# Designing a minibinder for a metal-binding hydrolase

The target is a metal-binding hydrolase from Pseudomonadota.

Target sequence: MNYRIIPVTAFSQNCSLIWCEQTRLAALVDPGGDAEKIKQEVDDSGLTLMQILLTHGHLDHVGAAAELAQHYGVPVFGPEKEDEFWLQGLPAQSRMFGLEECQPLTPDRWLNEGDTISIGNVTLQVLHCPGHTPGHVVFFDDRAKLLISGDVIFKGGVGAVTSRVAIIIN

Starting binder: GKLVLSEEELARVVQIVSKVVKSDVSLEFDYDEEDGIYTATLKDKINYPFTIIDSDGDRVLITIKGNKLTIKAIDN

The two are predicted to dock like this:
Amino acid sequence: MNYRIIPVTAFSQNCSLIWCEQTRLAALVDPGGDAEKIKQEVDDSGLTLMQILLTHGHLDHVGAAAELAQHYGVPVFGPEKEDEFWLQGLPAQSRMFGLEECQPLTPDRWLNEGDTISIGNVTLQVLHCPGHTPGHVVFFDDRAKLLISGDVIFKGGVGAVTSRVAIIIN
Amino acid sequence: GKLVLSEEELARVVQIVSKVVKSDVSLEFDYDEEDGIYTATLKDKINYPFTIIDSDGDRVLITIKGNKLTIKAIDN
């Protein structure tokens, strides 16, 4: 699996363009905004977009999904159904932040633990990882040993160090 | 750069590791401040390395060899 990050700067979130190099088939992950920038990046890539994938239902991960799905004629998959209330609440979220109203989004397919997604010869395993949101999913390419998590890991500072290294996790 | 994770971020990484290895894990991490590496010992021997790609495109290598788990940033 190949990938490229497309910065969508309005919300400090990034969209991922992922693809199978053998087939040049691709997916967008979490197109949170800047639909015109994303269209330009996809169109310049020479890749064929087949689907849009959502890790979770927050506005800054889904905000351009409906527009891009309509523009490319592709389905929206995910997140897990426990995030439905987030997707139905998009108008309220956008109004709360003083943004143009984002319409509710219904994906073409909800994703579940153990589901698979094909992008040409690439197969992604869907893992349901609730916490940040109840419907949060991540995508794992077991062959490439690559996992796309969205917001699981935040970048640390260069030279910044914490001495608190003992964590008990159940 | 050096990897620094909050307790919540480490908990999310352990949740992901548990799903990938299909086992519940309870981990206690040591942190190497000089190298920016988290380490833990698993109860079972599992050879299952993988890389997490976060929303900034930063890569975090999860190495599981024998019973040793390491978490470190990859610059490239």

All structures and binding outcomes here are a model's predictions, not measurements.

## The helix and neighboring sites

Q: What does E9D/L10Y do in the binder's helix?

A: It scores below the starting design, which remains the incumbent. Originally, Glu9 hydrogen-bonds to the backbone of target Phe154, and Leu10 rests against target Ile167. Aspartate may reach too short a distance, or tyrosine may be too bulky, but the mutant cannot be placed reliably.

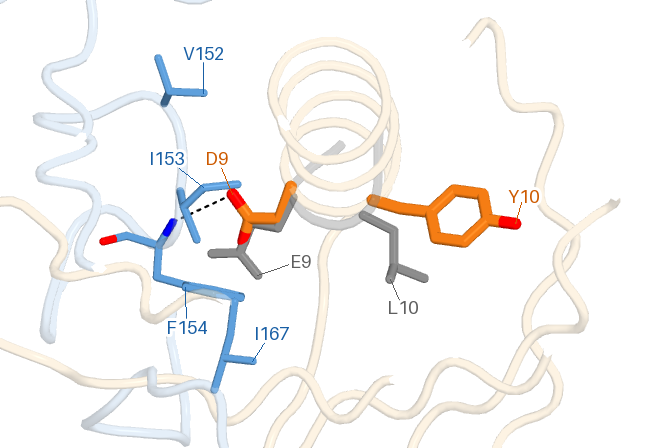
E9D/L10Y near target Phe154 and Ile167, with old side chains gray, new ones orange and target residues blue. Each close-up shows one of several predicted models, with close polar atoms joined by dashes; the discussion ignores those that don't recur across predictions.

Q: How does V20F/E28Y/D30M fare?

A: It is far less likely to bind, by the model, and its position is uncertain. The incumbent's helical Val20 meets target Phe140, its loop residue Glu28 meets target Ala166, and its Asp30 makes no lasting contact. Either new aromatic ring could crowd the interface.

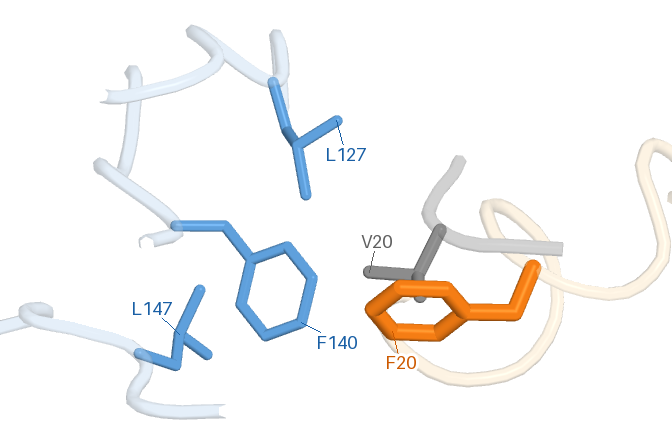
V20F beside target Leu127, Phe140 and Leu147.

Q: What about V13I/K19E/I53V?

A: It scores far below the incumbent, with no dependable bound structure. Binder Val13 and Ile53 originally touch target Ile153 and Tyr3, respectively, while binder Lys19 forms a salt bridge with target Glu113. Reversing that charge plausibly causes repulsion, though the other mutations may contribute.

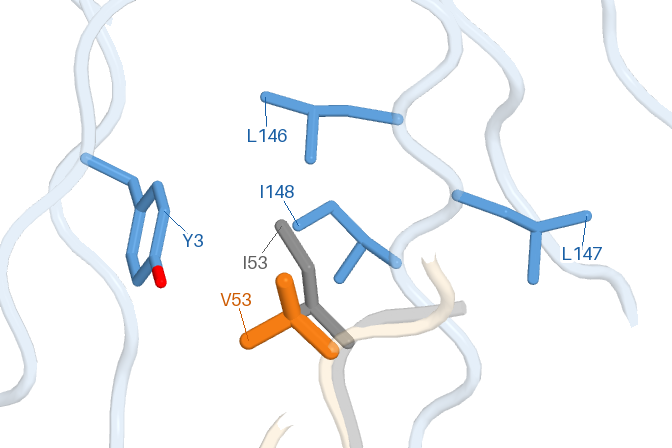
I53V near target Tyr3, Leu146 and Leu147.

Q: What follows from E7A/I16L?

A: This helix pair is predicted to diminish binding. The incumbent's Glu7 only grazes target Ile167, whereas its Ile16 nestles against target Leu147 and Val152. Leucine's different branching may fit less well, but there is no trustworthy pose to check.

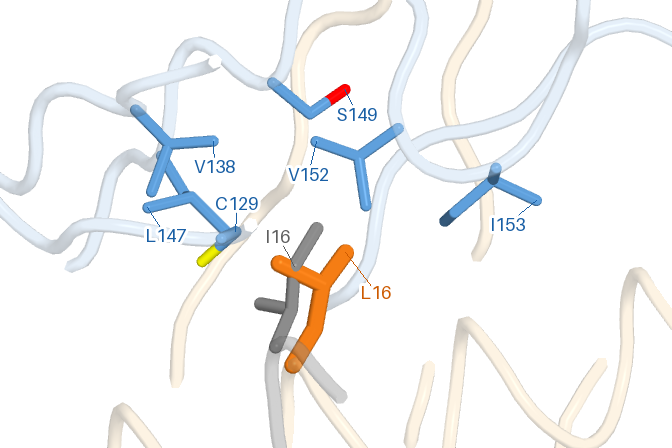
I16L among target Leu147, Val152 and Ile153.

## The loops and the paired strand

Q: How does F29W/Y38R compare?

A: It scores about level and is not kept. Binder position 29 gives up faint contacts with target Val165 and Ile167, while Arg38, on the binder's second strand, brushes target Ala166. The binder shifts, bringing its Leu5 against target Phe154 and its Arg12 against target Ile153, without net benefit.

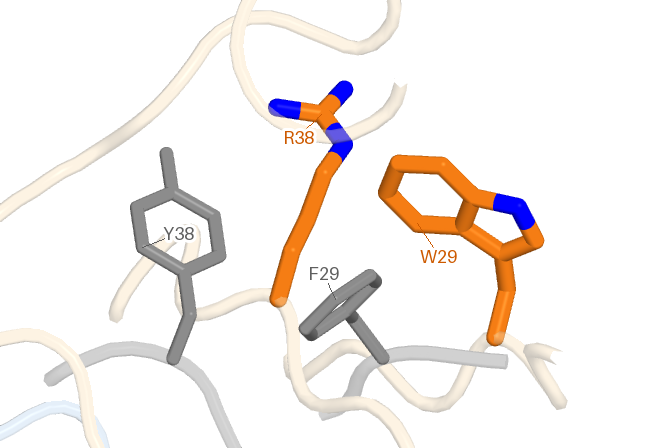
F29W/Y38R, with the old binder laid onto the new pose.

Q: What happens with V4N/P49S?

A: It is predicted to boost binding greatly and becomes the incumbent. In a binder loop, Val4 only skimmed target Val161, but the amide of Asn4 hydrogen-bonds to the backbone of target Gly157. Binder Ser49, like the proline before it, scarcely meets target Lys145, although neighboring binder Tyr48 gains a hydrogen bond to that lysine. Removing proline may relax the binder's third strand, which pairs with the target, but neither mutation is tested alone.

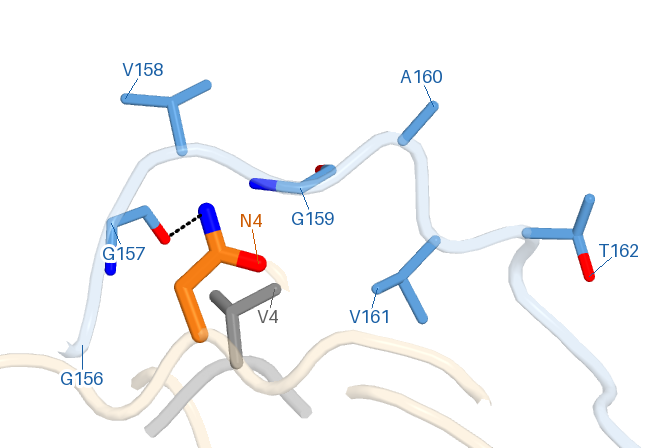
V4N alongside target Gly157 and Val161.

Q: And I16W/F29P/F50P?

A: By the model, this mutant is much less likely to bind, and no convincing pose emerges. The incumbent's Phe29 shares a backbone hydrogen bond with target Val165, and its Phe50 lies against target Phe140, Lys145 and Leu147. Prolines remove both aromatic rings and backbone NH groups, while tryptophan could overcrowd target Leu147. Any of these might be responsible.

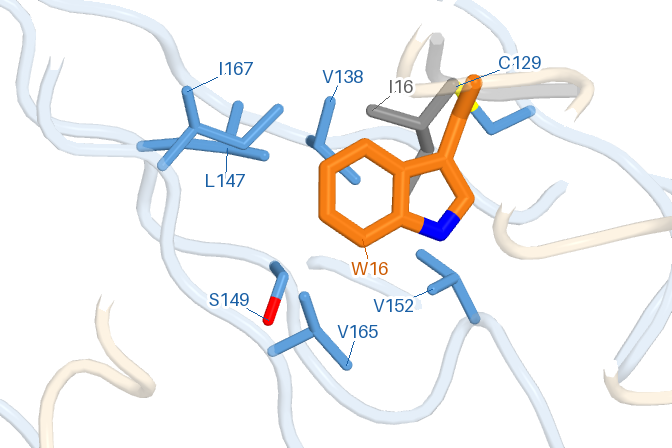
I16W near target Leu147 and Val152.

Q: What is the effect of N4S/D24E?

A: Predicted binding hardly changes, and the incumbent stays. Binder Ser4 loses the bond to target Gly157, while the longer Glu24, in another binder loop, settles against target Asn170. Either these effects offset each other or that hydrogen bond matters little.

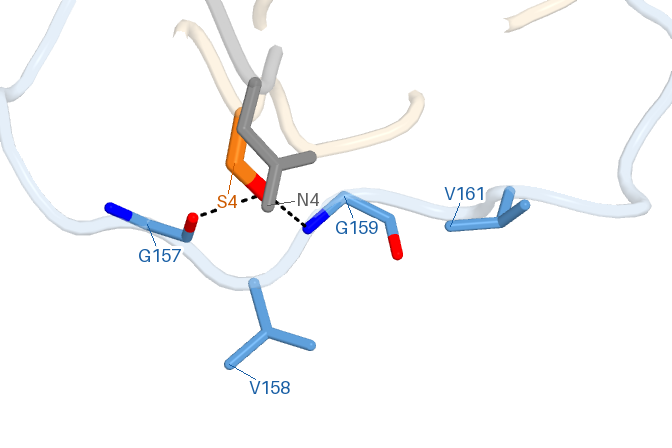
N4S beside target Gly157 and Val158.

Q: Where does D24V/F50V/I53L land?

A: It scores far below the incumbent. Binder Val50 still meets target Phe140 but not Lys145 or Leu147, and binder Tyr48 loses its hydrogen bonds to target Asp142 and Lys145. The salt bridge from binder Glu28 to target Arg164 also disappears. The binder's Leu53 preserves strand pairing and its Val24 sheds only faint contacts, so losing the ring at position 50 seems the likeliest cause.

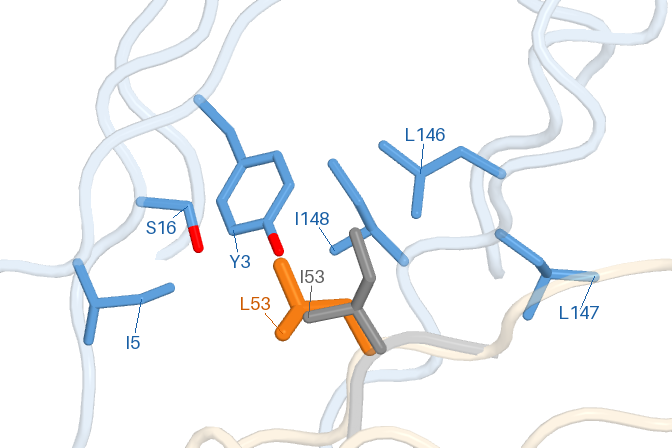
I53L near target Tyr3, Ile5 and Leu147.

Q: What does D24A/G57S change?

A: It leaves predicted binding much the same and is set aside. Binder Ala24 has no stable partner, and Ser57, on the binder's fourth strand, only grazes target Asn14 and Ile153. That isoleucine trades contact with binder Ile52 for binder Leu5 and Glu9, perhaps an even exchange.

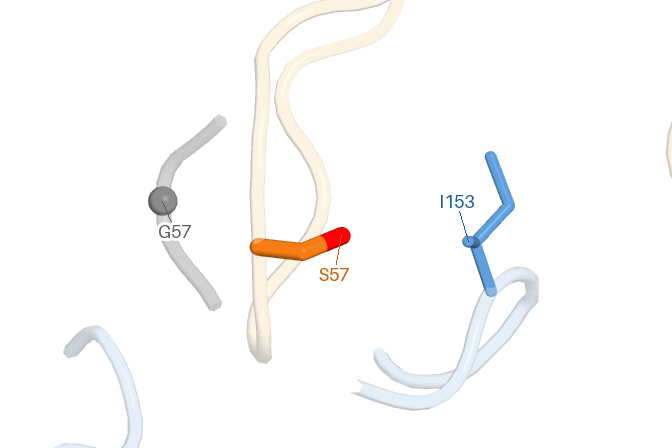
G57S near target Ile153, with the old binder laid onto the new pose.

## The target's C-terminal stretch

Q: How does the loop pair V25F/L27M perform?

A: It scores on a par with the incumbent and is not adopted. Binder Phe25 gains a backbone hydrogen bond with target Ile169, and binder Met27 retains one with target Ile167. Main-chain bonding may explain why these side chains can vary.

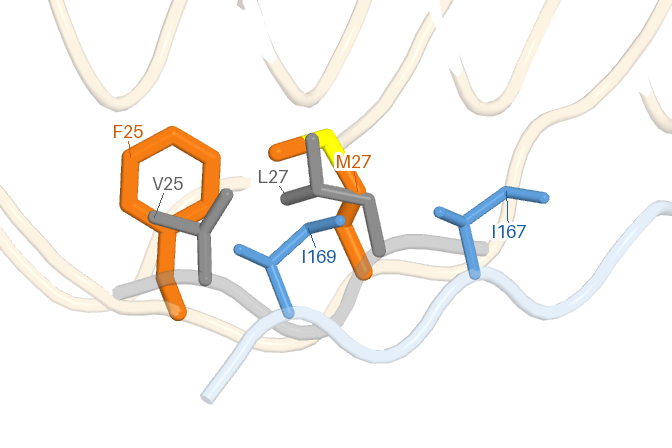
V25F/L27M beside target Ile167 and Ile169.

Q: What comes of A11L/V14I/V60A?

A: It scores above the incumbent and replaces it. On the binder's helix, Leu11 still meets target Ile167, and Ile14 meets target Ile167 and Ile169, but the larger side chains may cover this hydrophobic stretch better. On the binder's fourth strand, Ala60 contacts target Phe154, where valine had no consistent partner. Binder Leu5 also gains contact with that ring and a backbone bond to target Val161, while binder Glu9 and Arg12 lose bonds to the backbones of target Phe154 and Val152. The credit belongs to the combination.

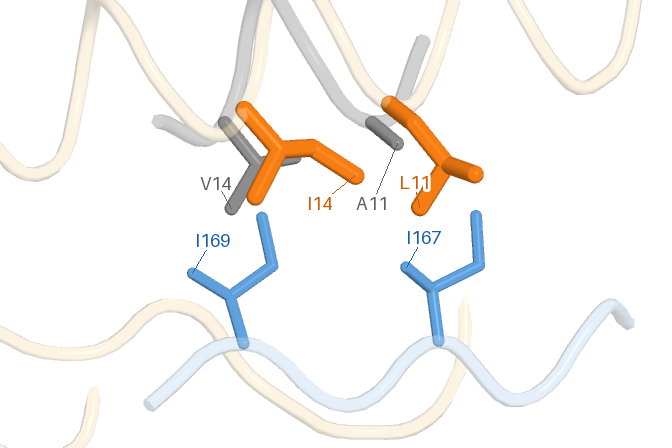
A11L/V14I with target Ile167 and Ile169.

## The third strand and surrounding sites

Q: What does S23I/I53L do?

A: It is about as likely to bind, by the model, so the incumbent stands. Binder loop position 23 still finds no steady partner. Binder Leu53 keeps isoleucine's contact with target Tyr3 and its backbone bonds to target Leu147 and Ser149. Binder Arg12 lets go of target Cys129 at little apparent cost.

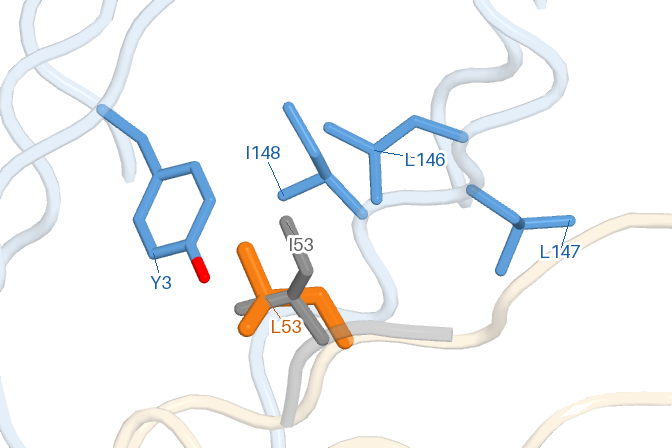
I53L beside target Tyr3, Leu147 and Ile148.

Q: How about R12Q/I53L/D54N?

A: It scores roughly the same and is not retained. The binder's neutral Gln12 loses arginine's salt bridge to target Asp151 but keeps the bond to target Cys129. Binder Asn54 loses aspartate's bonds to the backbones of target Ile153 and Phe154. New contacts from binder Glu8 to target Gly131 and His132 may compensate.

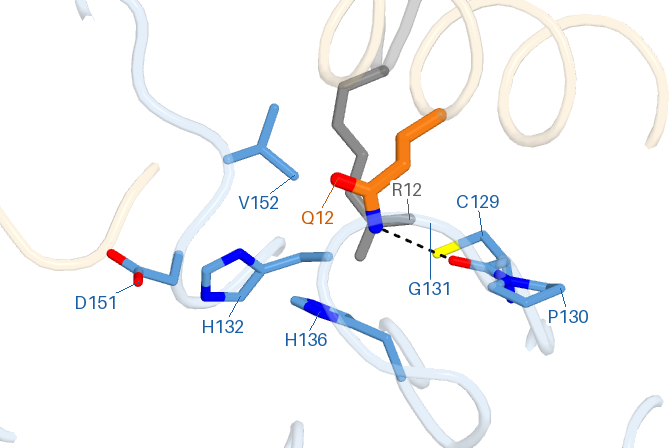
R12Q among target Cys129, His136 and Asp151.

Q: What results from E33Y/I53L/D56K?

A: Predicted binding is essentially unchanged, and the incumbent holds. In the binder's loops, Tyr33 gains contact with target Thr162, while Lys56 stays against target Val152 but lacks aspartate's hydrogen bond to target Asn14. Binder Leu53 again preserves strand pairing. Elsewhere, binder Asn4 adds bonds as binder Tyr31 and Tyr38 lose contacts, possibly balancing out.

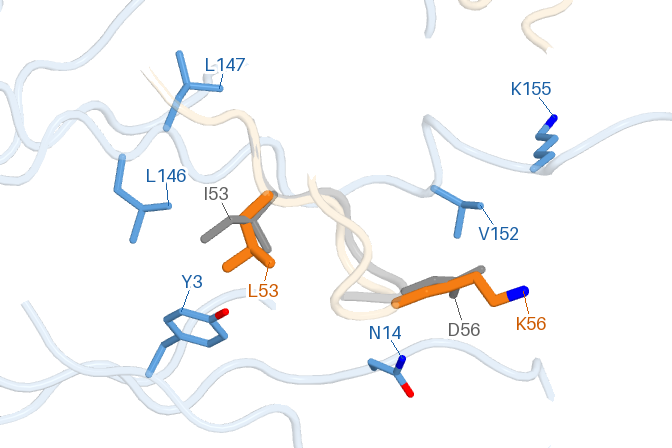
I53L/D56K near target Tyr3, Asn14 and Val152.

## The whole interface

The best design carries V4N/A11L/V14I/P49S/V60A and is far more likely to bind than the start, by the model.

Final binder: GKLNLSEEELLRVIQIVSKVVKSDVSLEFDYDEEDGIYTATLKDKINYSFTIIDSDGDRALITIKGNKLTIKAIDN

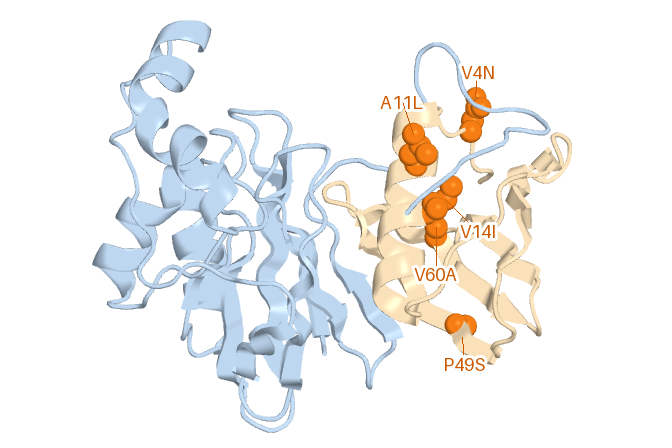
The final complex, with the target pale blue, the binder pale orange and side chains that differ from the start as orange spheres.

The predictions favor a binder strand whose positions 51 and 53 pair with the backbone of target Lys145, Leu147 and Ser149. On that strand they favor aromatic Tyr48 and Phe50 against target Phe140, with isoleucine or leucine at 53. Serine in place of proline at binder position 49 is favored together with a small polar residue at 4.

On the binder's helix, they favor Lys19 opposite target Glu113, aliphatic Ile16 and Val20, and larger hydrophobic residues at 11 and 14 facing target Ile167 and Ile169, combined with a small alanine at 60 on the fourth strand. Binder positions 27 and 29 add backbone bonds to the target's C-terminal stretch.

The predictions argue against binder prolines at 29 and 50, a small residue at 50, a negative charge at 19, and aromatic bulk at 10, 16 or 20. Each caution is inferred from mutants carrying several mutations.